# Reading a mixed-charge surface: a nanobody against a bacterial nucleic acid-binding protein

The target is a nucleic acid-binding protein from Chloroflexota, and the binder is a nanobody, which meets it mainly through three loops, CDR1, CDR2 and CDR3. Every structure here, and every shift in binding, is a computational model's prediction; none of it has been observed.

Target sequence: MSRANSHIPTRTCVICRSKRPKNELLRLVKMPEGTVELDRSGRLNGRGAYICSNCDLLDDTRSNIQVHKSRLTKALKTEIDSSTLTRISKAISSQA

Starting binder sequence: QVQLVETGGGLVQAGGSLRLSCAASGSISSIARMGWFRQAPGKEREFVATINWSGGSTYYADSVKGRFTISRDNGKNMVYLQMHSLKPEDTAIYYCAARPKFNYGNAGPYNYWGQGTQVTVSS

Computed backbone of the complex, before any changes:
């Protein structure tokens, strides 16, 4: 039986605070082993945070990088160091 | 709503240089990032370089770092890929791609693609 109603909940981008349907945002996930990864499939287990593709974690022209770290820390319930932020920013930017 | 056209491909000797250009038109205000990807025969398309449209931050594949430079001219709606020290392994069709400010539907983060331009590096 197919579902007649497909609701896509909204999520808030941790960088710019825009609310969008979650399928319009990229998802970051805190993995069980503690690392933070880009969730390409949408199926990774863990607490998620959402970011629009327009936002760059290392770009401080709109908000400073410490605010980005703080918002990600709150959203993911884990400390985000500079090396993690850099790795994630590259992964987001290079995904085809 | 965004159209991309690549130019500048061609045949070049190993060690040589080429500059690829990508002209963007249409809904330019919807673009967040521009990038270059390439596909060699029989291989999966791979990331080459990307640039943030507004802030200018860049990222490169390890295989091209130090040899390729991505740049933009927002006044002309152009993105460039300057390639130096070209190797036969760089032979591929090169695609310009644009990432919108928000993902739409099931498309990957880069939703707009040009037709590609062939780069052939002979030994």
């Amino acid at each position: 039986m197919s579902r007649a109603n497909s609701h896509i909940p909204t999520r808030t981008c941790v960088i710019c605070r825009s609310k969008r349907p979650k399928n319009e945002l990229l998802r970051l996930v805190k993995m069980p082993e503690g690392t933070v990864e880009l969730d390409r499939s949408g199926r990774l287990n863990g607490r998620g945070a959402y970011i629009c593709s327009n936002c760059d974690l290392l770009d401080d022209t709109r908000s400073n990088i410490q605010v980005h770290k703080s918002r990600l820390t709150k959203a993911l319930k884990t400390e985000i160091d500079s090396s993690t932020l850099t790795r994630i920013s590259k992964a987001i930017s290079s995904q085809a | 709503q965004v159209q991309l056209v690549e130019t500048g491909g061609g045949l070049v000797q190993a060690g040589g240089s080429l500059r690829l250009s990508c002209a963007a038109s249409g809904s330019i205000s919807s673009i967040a990032r521009m990038g270059w990807f390439r596909q060699a025969p029989g291989k999966e398309r791979e990331f080459v370089a990307t640039i943030n449209w507004s802030g200018g931050s860049t990222y490169y594949a390890d295989s091209v770092k130090g040899r390729f430079t991505i740049s933009r001219d927002n006044g002309k709606n152009m993105v460039y890929l300057q390639m130096h020290s070209l190797k036969p392994e760089d032979t591929a069709i090169y695609y310009c791609a644009a990432r919108p400010k928000f993902n739409y539907g099931n498309a990957g983060p880069y939703n707009y693609w040009g037709q590609g331009t062939q780069v052939t590096v002979s030994s």

Residues are numbered straight along each chain, not by an antibody scheme. The chemical problem is variety at close quarters. The target's surface sets acids (E24, D56) near bases (R20, K90), with small polar residues (S53, N54, S89, S93) between them and a chain end (Q95, A96) alongside. In the starting model, the binder's R33 forms a salt bridge with the target's D56, and its Y59 and Y110 lie against the helix around S93. Which side chains suit each patch? Each variant below is made from the running best, the strongest predicted design up to that point.

## CDR2 and the tip of CDR3

Characterise the predicted binding outcome of S57A, F102R and N103R. In CDR2, S57 hydrogen-bonds to the target's D56. In CDR3, F102 packs against the target's R20, and N103 pairs backbone to backbone with E24.

Result: Impaired binding, by prediction. The model cannot place the new side chains reliably, so no new contacts can be read. One plausible cause is charge: F102R puts a second positive group beside the target's R20. The starting design remains the running best.

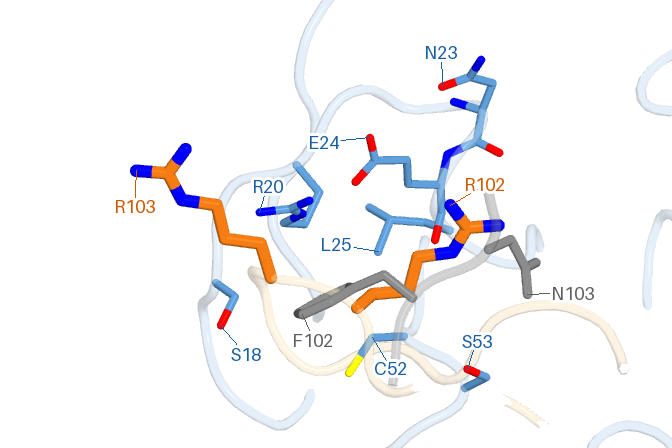
F102R and N103R laid onto the earlier design's pose, with the old side chains gray, the new ones orange and target residues, including R20 and E24, blue. Dashes in these pictures mark polar contacts in a single prediction; some don't hold up in repeat predictions, and the text doesn't count them.

Good or bad for predicted binding: G55S, S57L and G108A? G55, in CDR2, only just reaches the target's D59. S57 hydrogen-bonds to D56, and G108, in CDR3, lies at the fringe of A96.

Result: Good, according to the model. L57 gives up the hydrogen bond and packs against the target's L58 and D59. S55 stays marginal, and A108 has no lasting contact. Nonpolar contact between L57 and L58 probably helps, though the three changes are not separated. This variant becomes the running best.

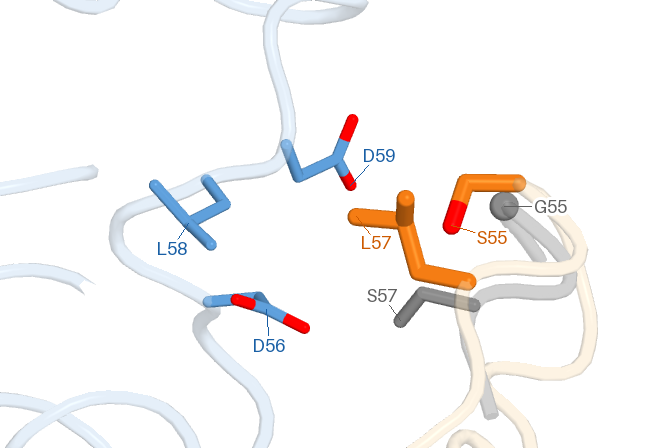
S57L and G55S, with the target's D56, L58 and D59.

Are A32L and L57R tolerated without loss of predicted affinity? A32, in CDR1, packs against the target's N54; L57 packs against L58 and D59.

Result: No, some affinity is predicted to be lost. Yet L32 still packs against N54, and R57 keeps both of its predecessor's contacts while adding a salt bridge with D59. S55 and Y59 also gain hydrogen bonds, to D59 and S89. Only the packing of F102 on R20 disappears, so the contacts do not really explain the decline. The running best stands.

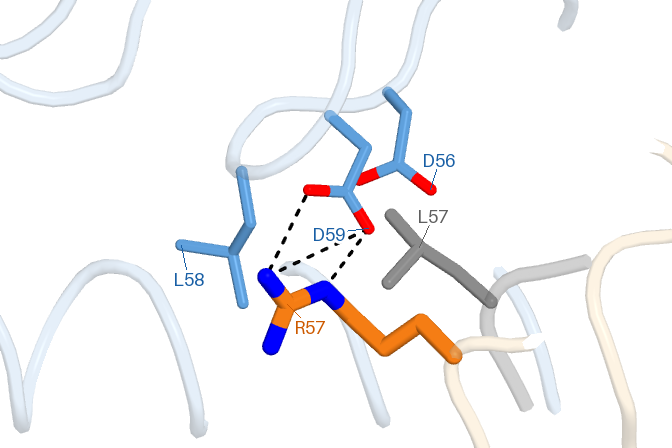
L57R, with the target's D56, L58 and D59.

## CDR2 and the base of CDR3

Evaluate how L57G, R99A, A107E and P109D affect this binder compared with the running best. L57 packs against the target's L58 and D59. In CDR3, the R99 side chain hydrogen-bonds to the backbone of S53, I92 and Q95, A107 sits at the edge of N23 and L26, and P109 packs against Q95.

Result: It probably underperforms the reference, and by a wide margin. The new residues have no dependable modelled position. L57G and R99A both remove side chains that reach the target, a likely part of the loss, but four changes at once leave the shares unknown. The running best is kept.

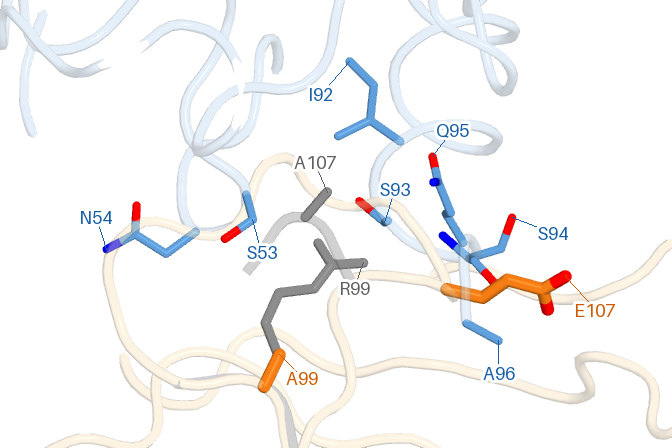
R99A and A107E laid onto the earlier design's pose, with target residues including S53, I92, S93 and Q95.

Characterise the predicted binding outcome of Y59N and P109Q. Y59, in CDR2, hydrogen-bonds to the target's D56 and packs against D56, S89, K90 and S93. P109 packs against Q95.

Result: Severely impaired binding, by prediction. Neither replacement can be located with any certainty. Asparagine is polar but much smaller than tyrosine and has no aromatic ring, so it probably cannot cover the same four residues. P109Q may contribute too. The running best does not change.

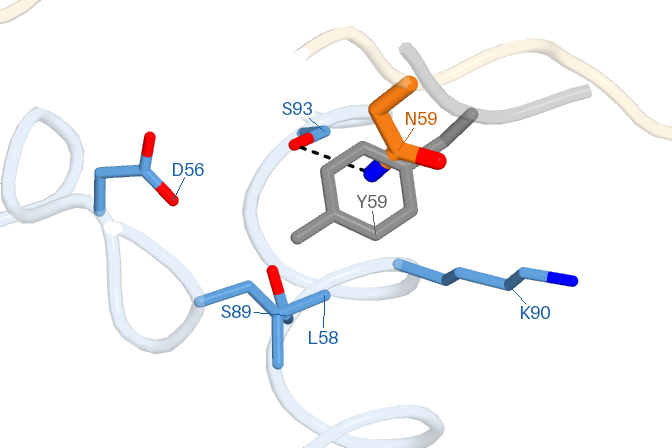
Y59N, with the target's D56, L58, S89, K90 and S93.

Good or bad for predicted binding: T50N, N52D and Y59W? All three lie in CDR2. T50 packs against the target's S93, N52 sits at the margin of D56 and D59, and Y59 holds the contacts just described.

Result: Bad, and strongly so in the model, which finds no trustworthy arrangement for the new side chains. N52D brings a negative charge towards two target acids, a likely penalty. Tryptophan keeps an aromatic ring at 59, but that does not rescue this combination. The running best carries on.

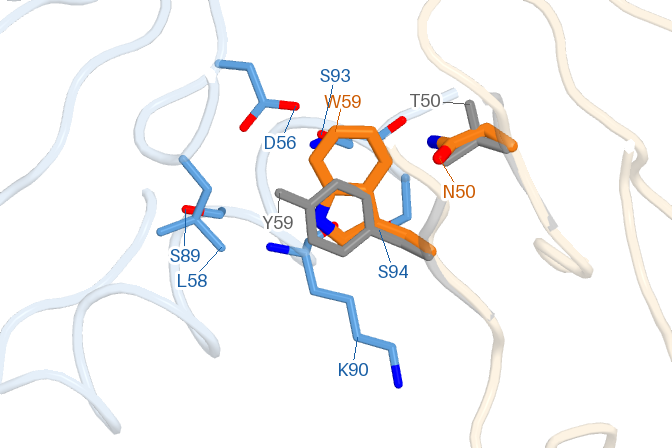
Y59W and T50N laid onto the earlier design's pose, with target residues including D56, S89, K90 and S93.

## CDR1 and the two ends of CDR3

Are A32N, N103P, Y104N and G105L tolerated without loss of predicted affinity? A32 packs against the target's N54. N103 and Y104 make only marginal contact near E24, and the backbone of G105 hydrogen-bonds to E24.

Result: Yes, and predicted affinity even improves. N32 now hydrogen-bonds to N54, and P103 packs against S53, while N104 stays marginal, near N23. L105 pairs backbone to backbone with N23 and packs against E24, L25 and L26. Placing a nonpolar side chain beside two target leucines is a probable benefit, though the changes arrive together. This variant becomes the running best.

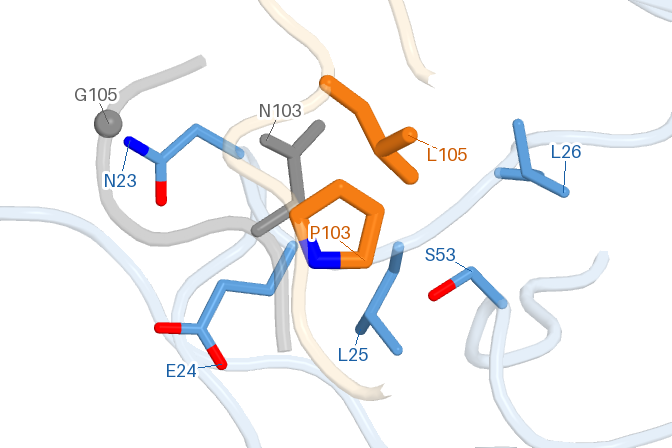
G105L and N103P, with the old binder laid onto the new pose and the target's N23, E24, L25, L26 and S53.

Evaluate how T50S and Y110H affect this binder compared with the running best. T50 packs against the target's S93. Y110, at the base of CDR3, uses its side chain to hydrogen-bond to the backbone of S93 and packs against Q95 and A96.

Result: It probably underperforms the reference by a large margin. The model offers no firm placement for either new residue. Histidine is smaller and more polar than tyrosine, so it may cover Q95 and A96 less well. The pair alone cannot say what T50S does. The running best holds.

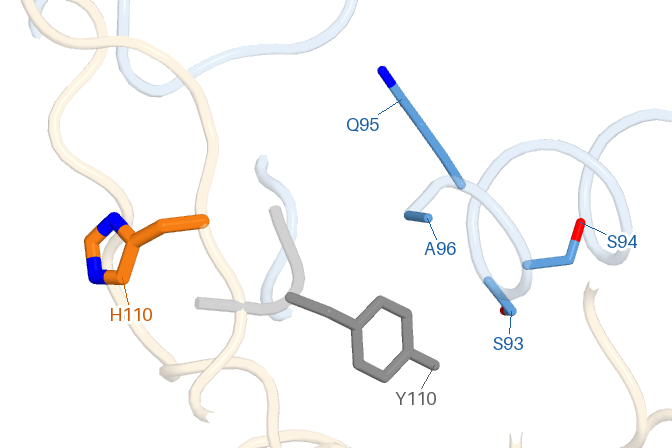
Y110H laid onto the earlier design's pose, with the target's S93, S94, Q95 and A96.

Characterise the predicted binding outcome of L57K, P109A and Y110A. L57 now packs against the target's L58 alone, P109 against Q95 and A96, and Y110 keeps its contacts with S93, Q95 and A96.

Result: Severely impaired binding, by prediction, with all three new side chains left unresolved. Y110A strips away an aromatic ring and a hydrogen-bonding group, which probably matters. L57K also swaps a nonpolar group for a charged one. The running best is retained.

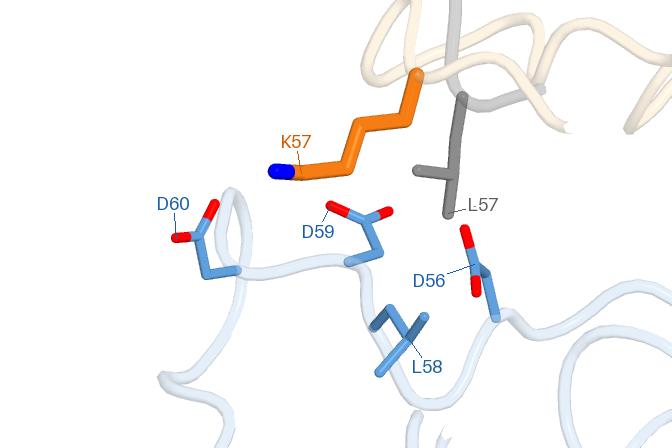
L57K, with the target's D56, L58, D59 and D60.

## CDR1 arginine and its neighbours

Good or bad for predicted binding: R33E, Y59S, L105F and Y110G? R33, in CDR1, forms a salt bridge with the target's D56 and also hydrogen-bonds to S93. Y59 and Y110 cover the helix around S93, and L105 packs against E24, L25 and L26.

Result: Bad, by a large predicted margin, and the new contacts cannot be determined. R33E reverses the charge facing D56, turning attraction into likely repulsion. Two tyrosines vanish as well, so the damage cannot be assigned to one position. The running best remains.

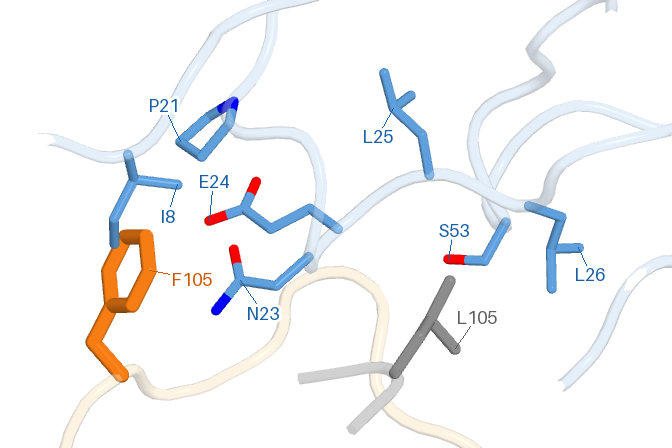
L105F laid onto the earlier design's pose, with target residues including N23, E24, L25 and L26.

Are R33N, L57D and Y59S tolerated without loss of predicted affinity? The old residues form the salt bridge with the target's D56, the packing on L58, and the broad contact with L58, S89, K90 and S93, respectively.

Result: No, a great deal of affinity is predicted to be lost. The replacements have no settled position in the model. R33N removes the positive charge opposite D56 while L57D adds a negative one to an already acidic area, a probable double cost. Y59S clouds the accounting. The running best is unaltered.

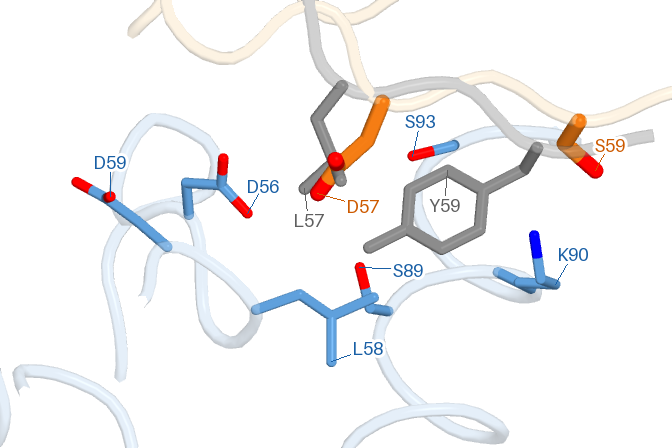
Y59S and L57D, with the target's D56, L58, D59, S89, K90 and S93.

Evaluate how R33T, S55Y, R99K and Y110V affect this binder compared with the running best. R33 and Y110 have the contacts already given. S55 only skims the target's D59 and T61, and the R99 side chain hydrogen-bonds to the backbone of I92.

Result: It probably underperforms the reference, again by far. No new contact can be read with assurance. Threonine lacks the charge to pair with D56, and valine lacks tyrosine's ring and hydroxyl; both losses probably count. R99K preserves charge without saving the combination. The running best stays in place.

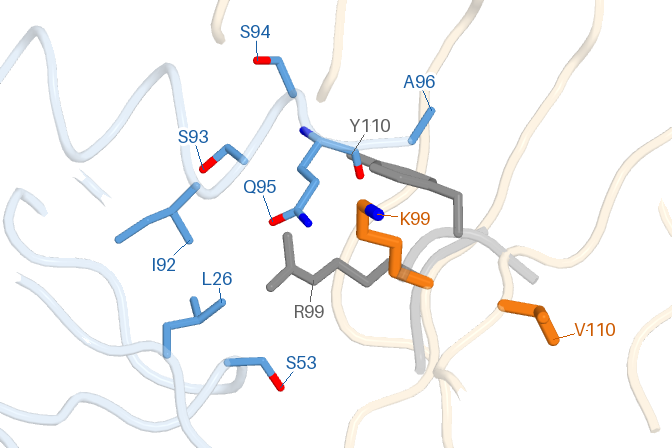
R99K and Y110V laid onto the earlier design's pose, with target residues including S53, I92, S93, Q95 and A96.

## The centre of CDR2 and the length of CDR3

Characterise the predicted binding outcome of T50L and S55P. T50 packs against the target's S93; S55 lies at the periphery of D59 and T61.

Result: Severely impaired binding, by prediction. The model settles on no reliable pose for either residue. Leucine is bulkier than threonine and has no hydroxyl, which may suit S93 poorly, but the old contacts are too modest to explain so large a drop. The running best persists.

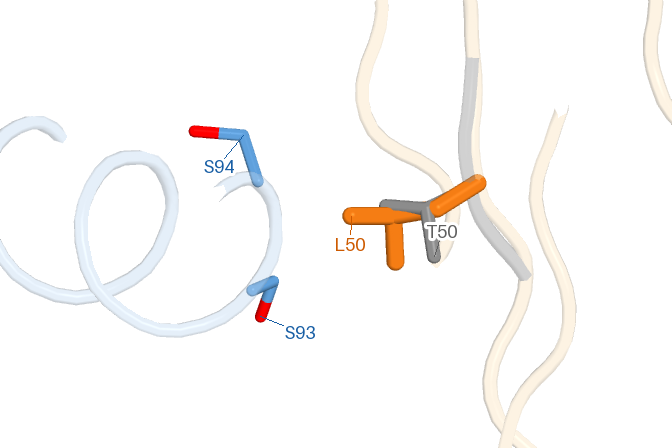
T50L laid onto the earlier design's pose, with the target's S93 and S94.

Good or bad for predicted binding: K101R, F102D and Y110N? The backbone of K101 hydrogen-bonds to the target's S53, and the residue packs against N54. F102 packs against R20 and N54, and Y110 against Q95 and A96.

Result: Bad, by a wide predicted margin, with the new side chains poorly defined. F102D offers R20 an opposite charge, yet the combination still fares badly. Losing the aromatic groups at 102 and 110 is a plausible reason. The running best is carried forward.

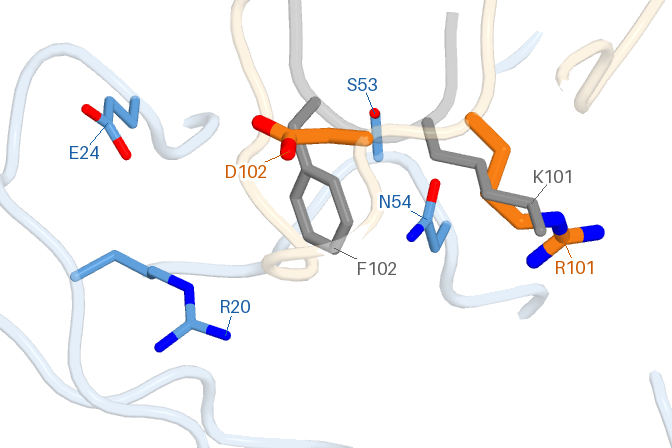
F102D and K101R, with the target's R20, E24, S53 and N54.

Are N52K, R99Y and N106W tolerated without loss of predicted affinity? N52 is marginal to the target's D56, the R99 side chain hydrogen-bonds to the backbone of I92, and N106, in CDR3, just reaches N23.

Result: Yes, tolerated with predicted affinity about unchanged. K52 hydrogen-bonds to the backbone of N54 and packs against D56, Y99 packs against S53, and W106 packs against I8, K22 and N23. Meanwhile Y59 loses its hydrogen bond to D56 and its packing on L58. Gains and losses probably offset each other. The running best is not replaced.

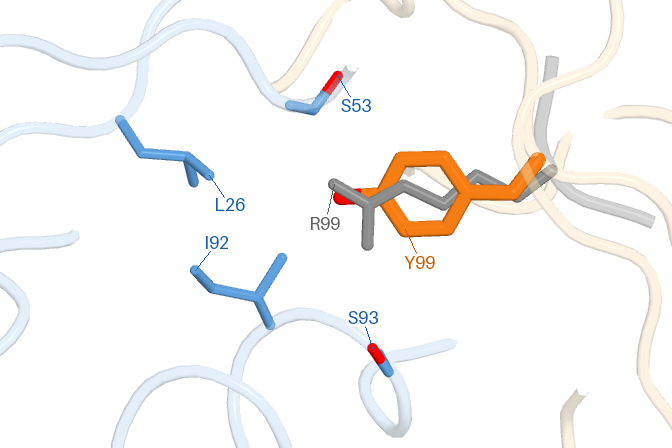
R99Y, with the target's L26, S53, I92 and S93.

Evaluate how T50S and P109A affect this binder compared with the running best. T50 packs against the target's S93, and P109 against Q95 and A96.

Result: It probably outperforms the reference. S50 hydrogen-bonds to S93, and A109 packs against Q95 while pairing backbone to backbone with A96. R99 gains hydrogen bonds to S53 and the backbone of Q95, and K101 pairs with the backbone of N54. The smaller side chains probably allow a closer fit. Both changes also occur in earlier variants that fare badly, so the partners there are the likelier culprits. This variant becomes the running best.

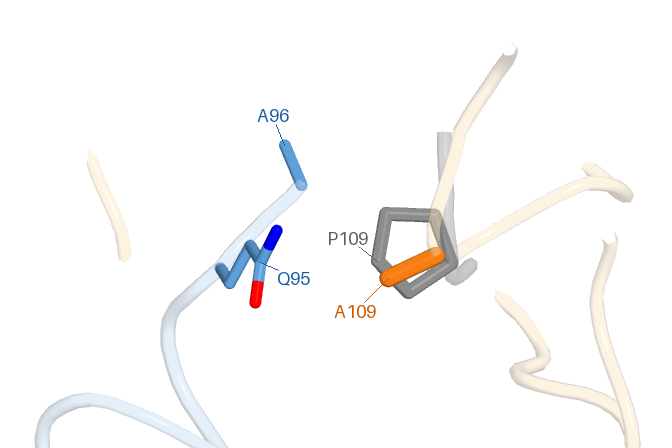
P109A, with the target's Q95 and A96.

## The CDR2 turn and the core of CDR3

Characterise the predicted binding outcome of M34V and S54K. Neither M34, in CDR1, nor S54, in CDR2, has a lasting contact with the target.

Result: Severely impaired binding, by prediction. V34 still touches nothing, while K54 comes near the target's R62, a base facing a base. That repulsion may contribute, but it seems too little to account for the whole drop, which the contacts leave unexplained. The running best survives.

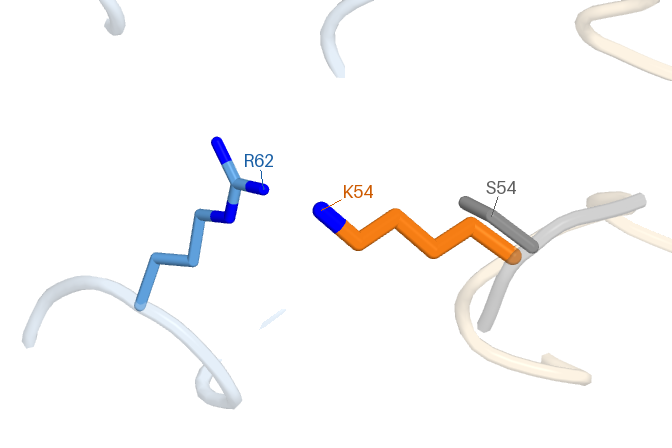
S54K, with the target's R62.

Good or bad for predicted binding: S50I, L105Y and A109M? S50 hydrogen-bonds to the target's S93. L105 packs against E24, L25 and L26, and A109 against Q95.

Result: Bad, according to the model. I50 packs against S93 without the hydrogen bond, M109 adds packing on L26, and Y105 loses every steady contact. R33 and N52 gain hydrogen bonds, but those of R99 to S53 and K101 to N54 go. The more polar tyrosine probably suits the leucine patch less well. The running best is unchanged.

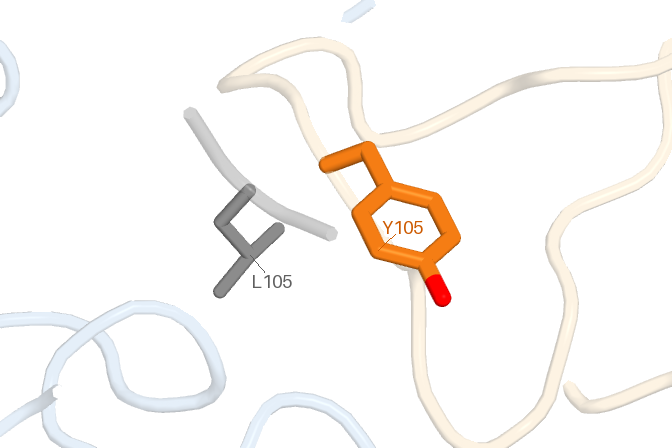
L105Y, with the old binder laid onto the new pose and no target residue close enough to be drawn.

Are L57F, F102L and L105F tolerated without loss of predicted affinity? L57 packs against the target's L58 and D59, F102 against R20 and N54, and L105 against E24, L25 and L26.

Result: No, much affinity is predicted to be lost. F57 packs well, against D56, L58 and D59, but L102 has no steady contact and F105 only grazes R40. N32 gains contacts with S53 and N54, while R33 and S50 lose their hydrogen bonds to S93. The lost CDR3 contacts probably outweigh the gains. The running best stands as the final design.

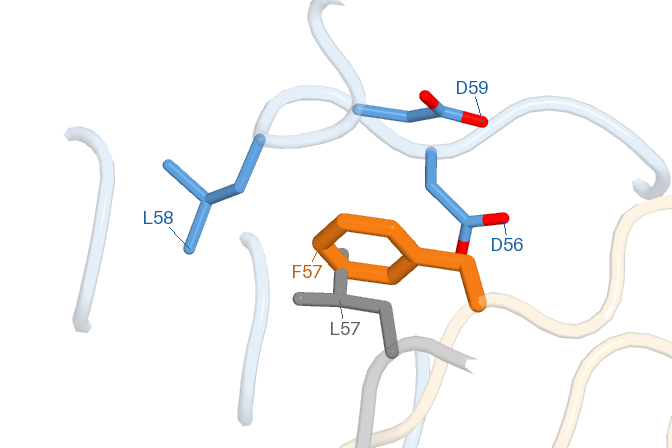
L57F, with the target's D56, L58 and D59.

## What this target wants from a binder

The best design combines A32N, T50S, G55S, S57L, N103P, Y104N, G105L, G108A and P109A, and is predicted to bind far better than the start.

Final binder sequence: QVQLVETGGGLVQAGGSLRLSCAASGSISSINRMGWFRQAPGKEREFVASINWSSGLTYYADSVKGRFTISRDNGKNMVYLQMHSLKPEDTAIYYCAARPKFPNLNAAAYNYWGQGTQVTVSS

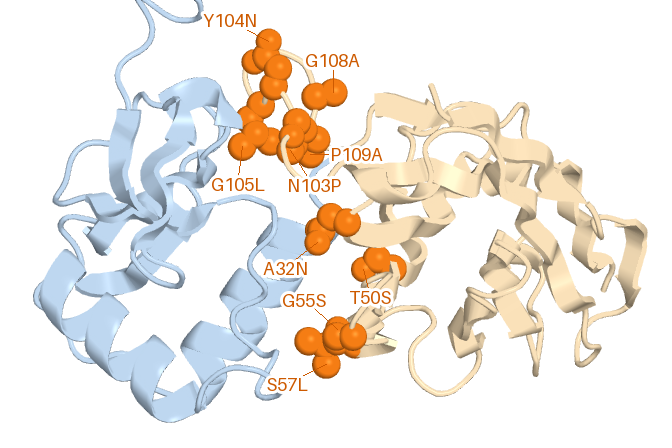
The whole final complex, with the target pale blue, the binder pale orange and the side chains that differ from the start shown as orange spheres.

The predictions favor an arginine at 33, facing the target's D56: glutamate, asparagine and threonine all sit in variants that fare far worse, though always beside other disruptive changes. They favor tyrosine at 59 and 110, spanning the S89–S93 helix and the Q95–A96 end. Every replacement tried at either position accompanies a large predicted loss, but never alone.

Nonpolar side chains suit two patches. Leucine at 57 meets L58, and leucine at 105 meets L25 and L26; larger aromatics at 105 lose that contact wherever it can be read. At 102, phenylalanine against R20 and N54 outlasts arginine, aspartate and leucine, again only in combinations.

Small residues fit where space seems tight: serine at 50, beside S93, and alanine at 109, beside Q95 and A96. Asparagine at 32 suits N54. Position 99 is more forgiving, since tyrosine appears there in a variant that holds level.

What to avoid, on these predictions, is added negative charge near D56 and D59, added positive charge near R20 or R62, and bulk at 50. A longer contact list is no guarantee: arginine at 57 gains a salt bridge in a variant that is still predicted to bind less well.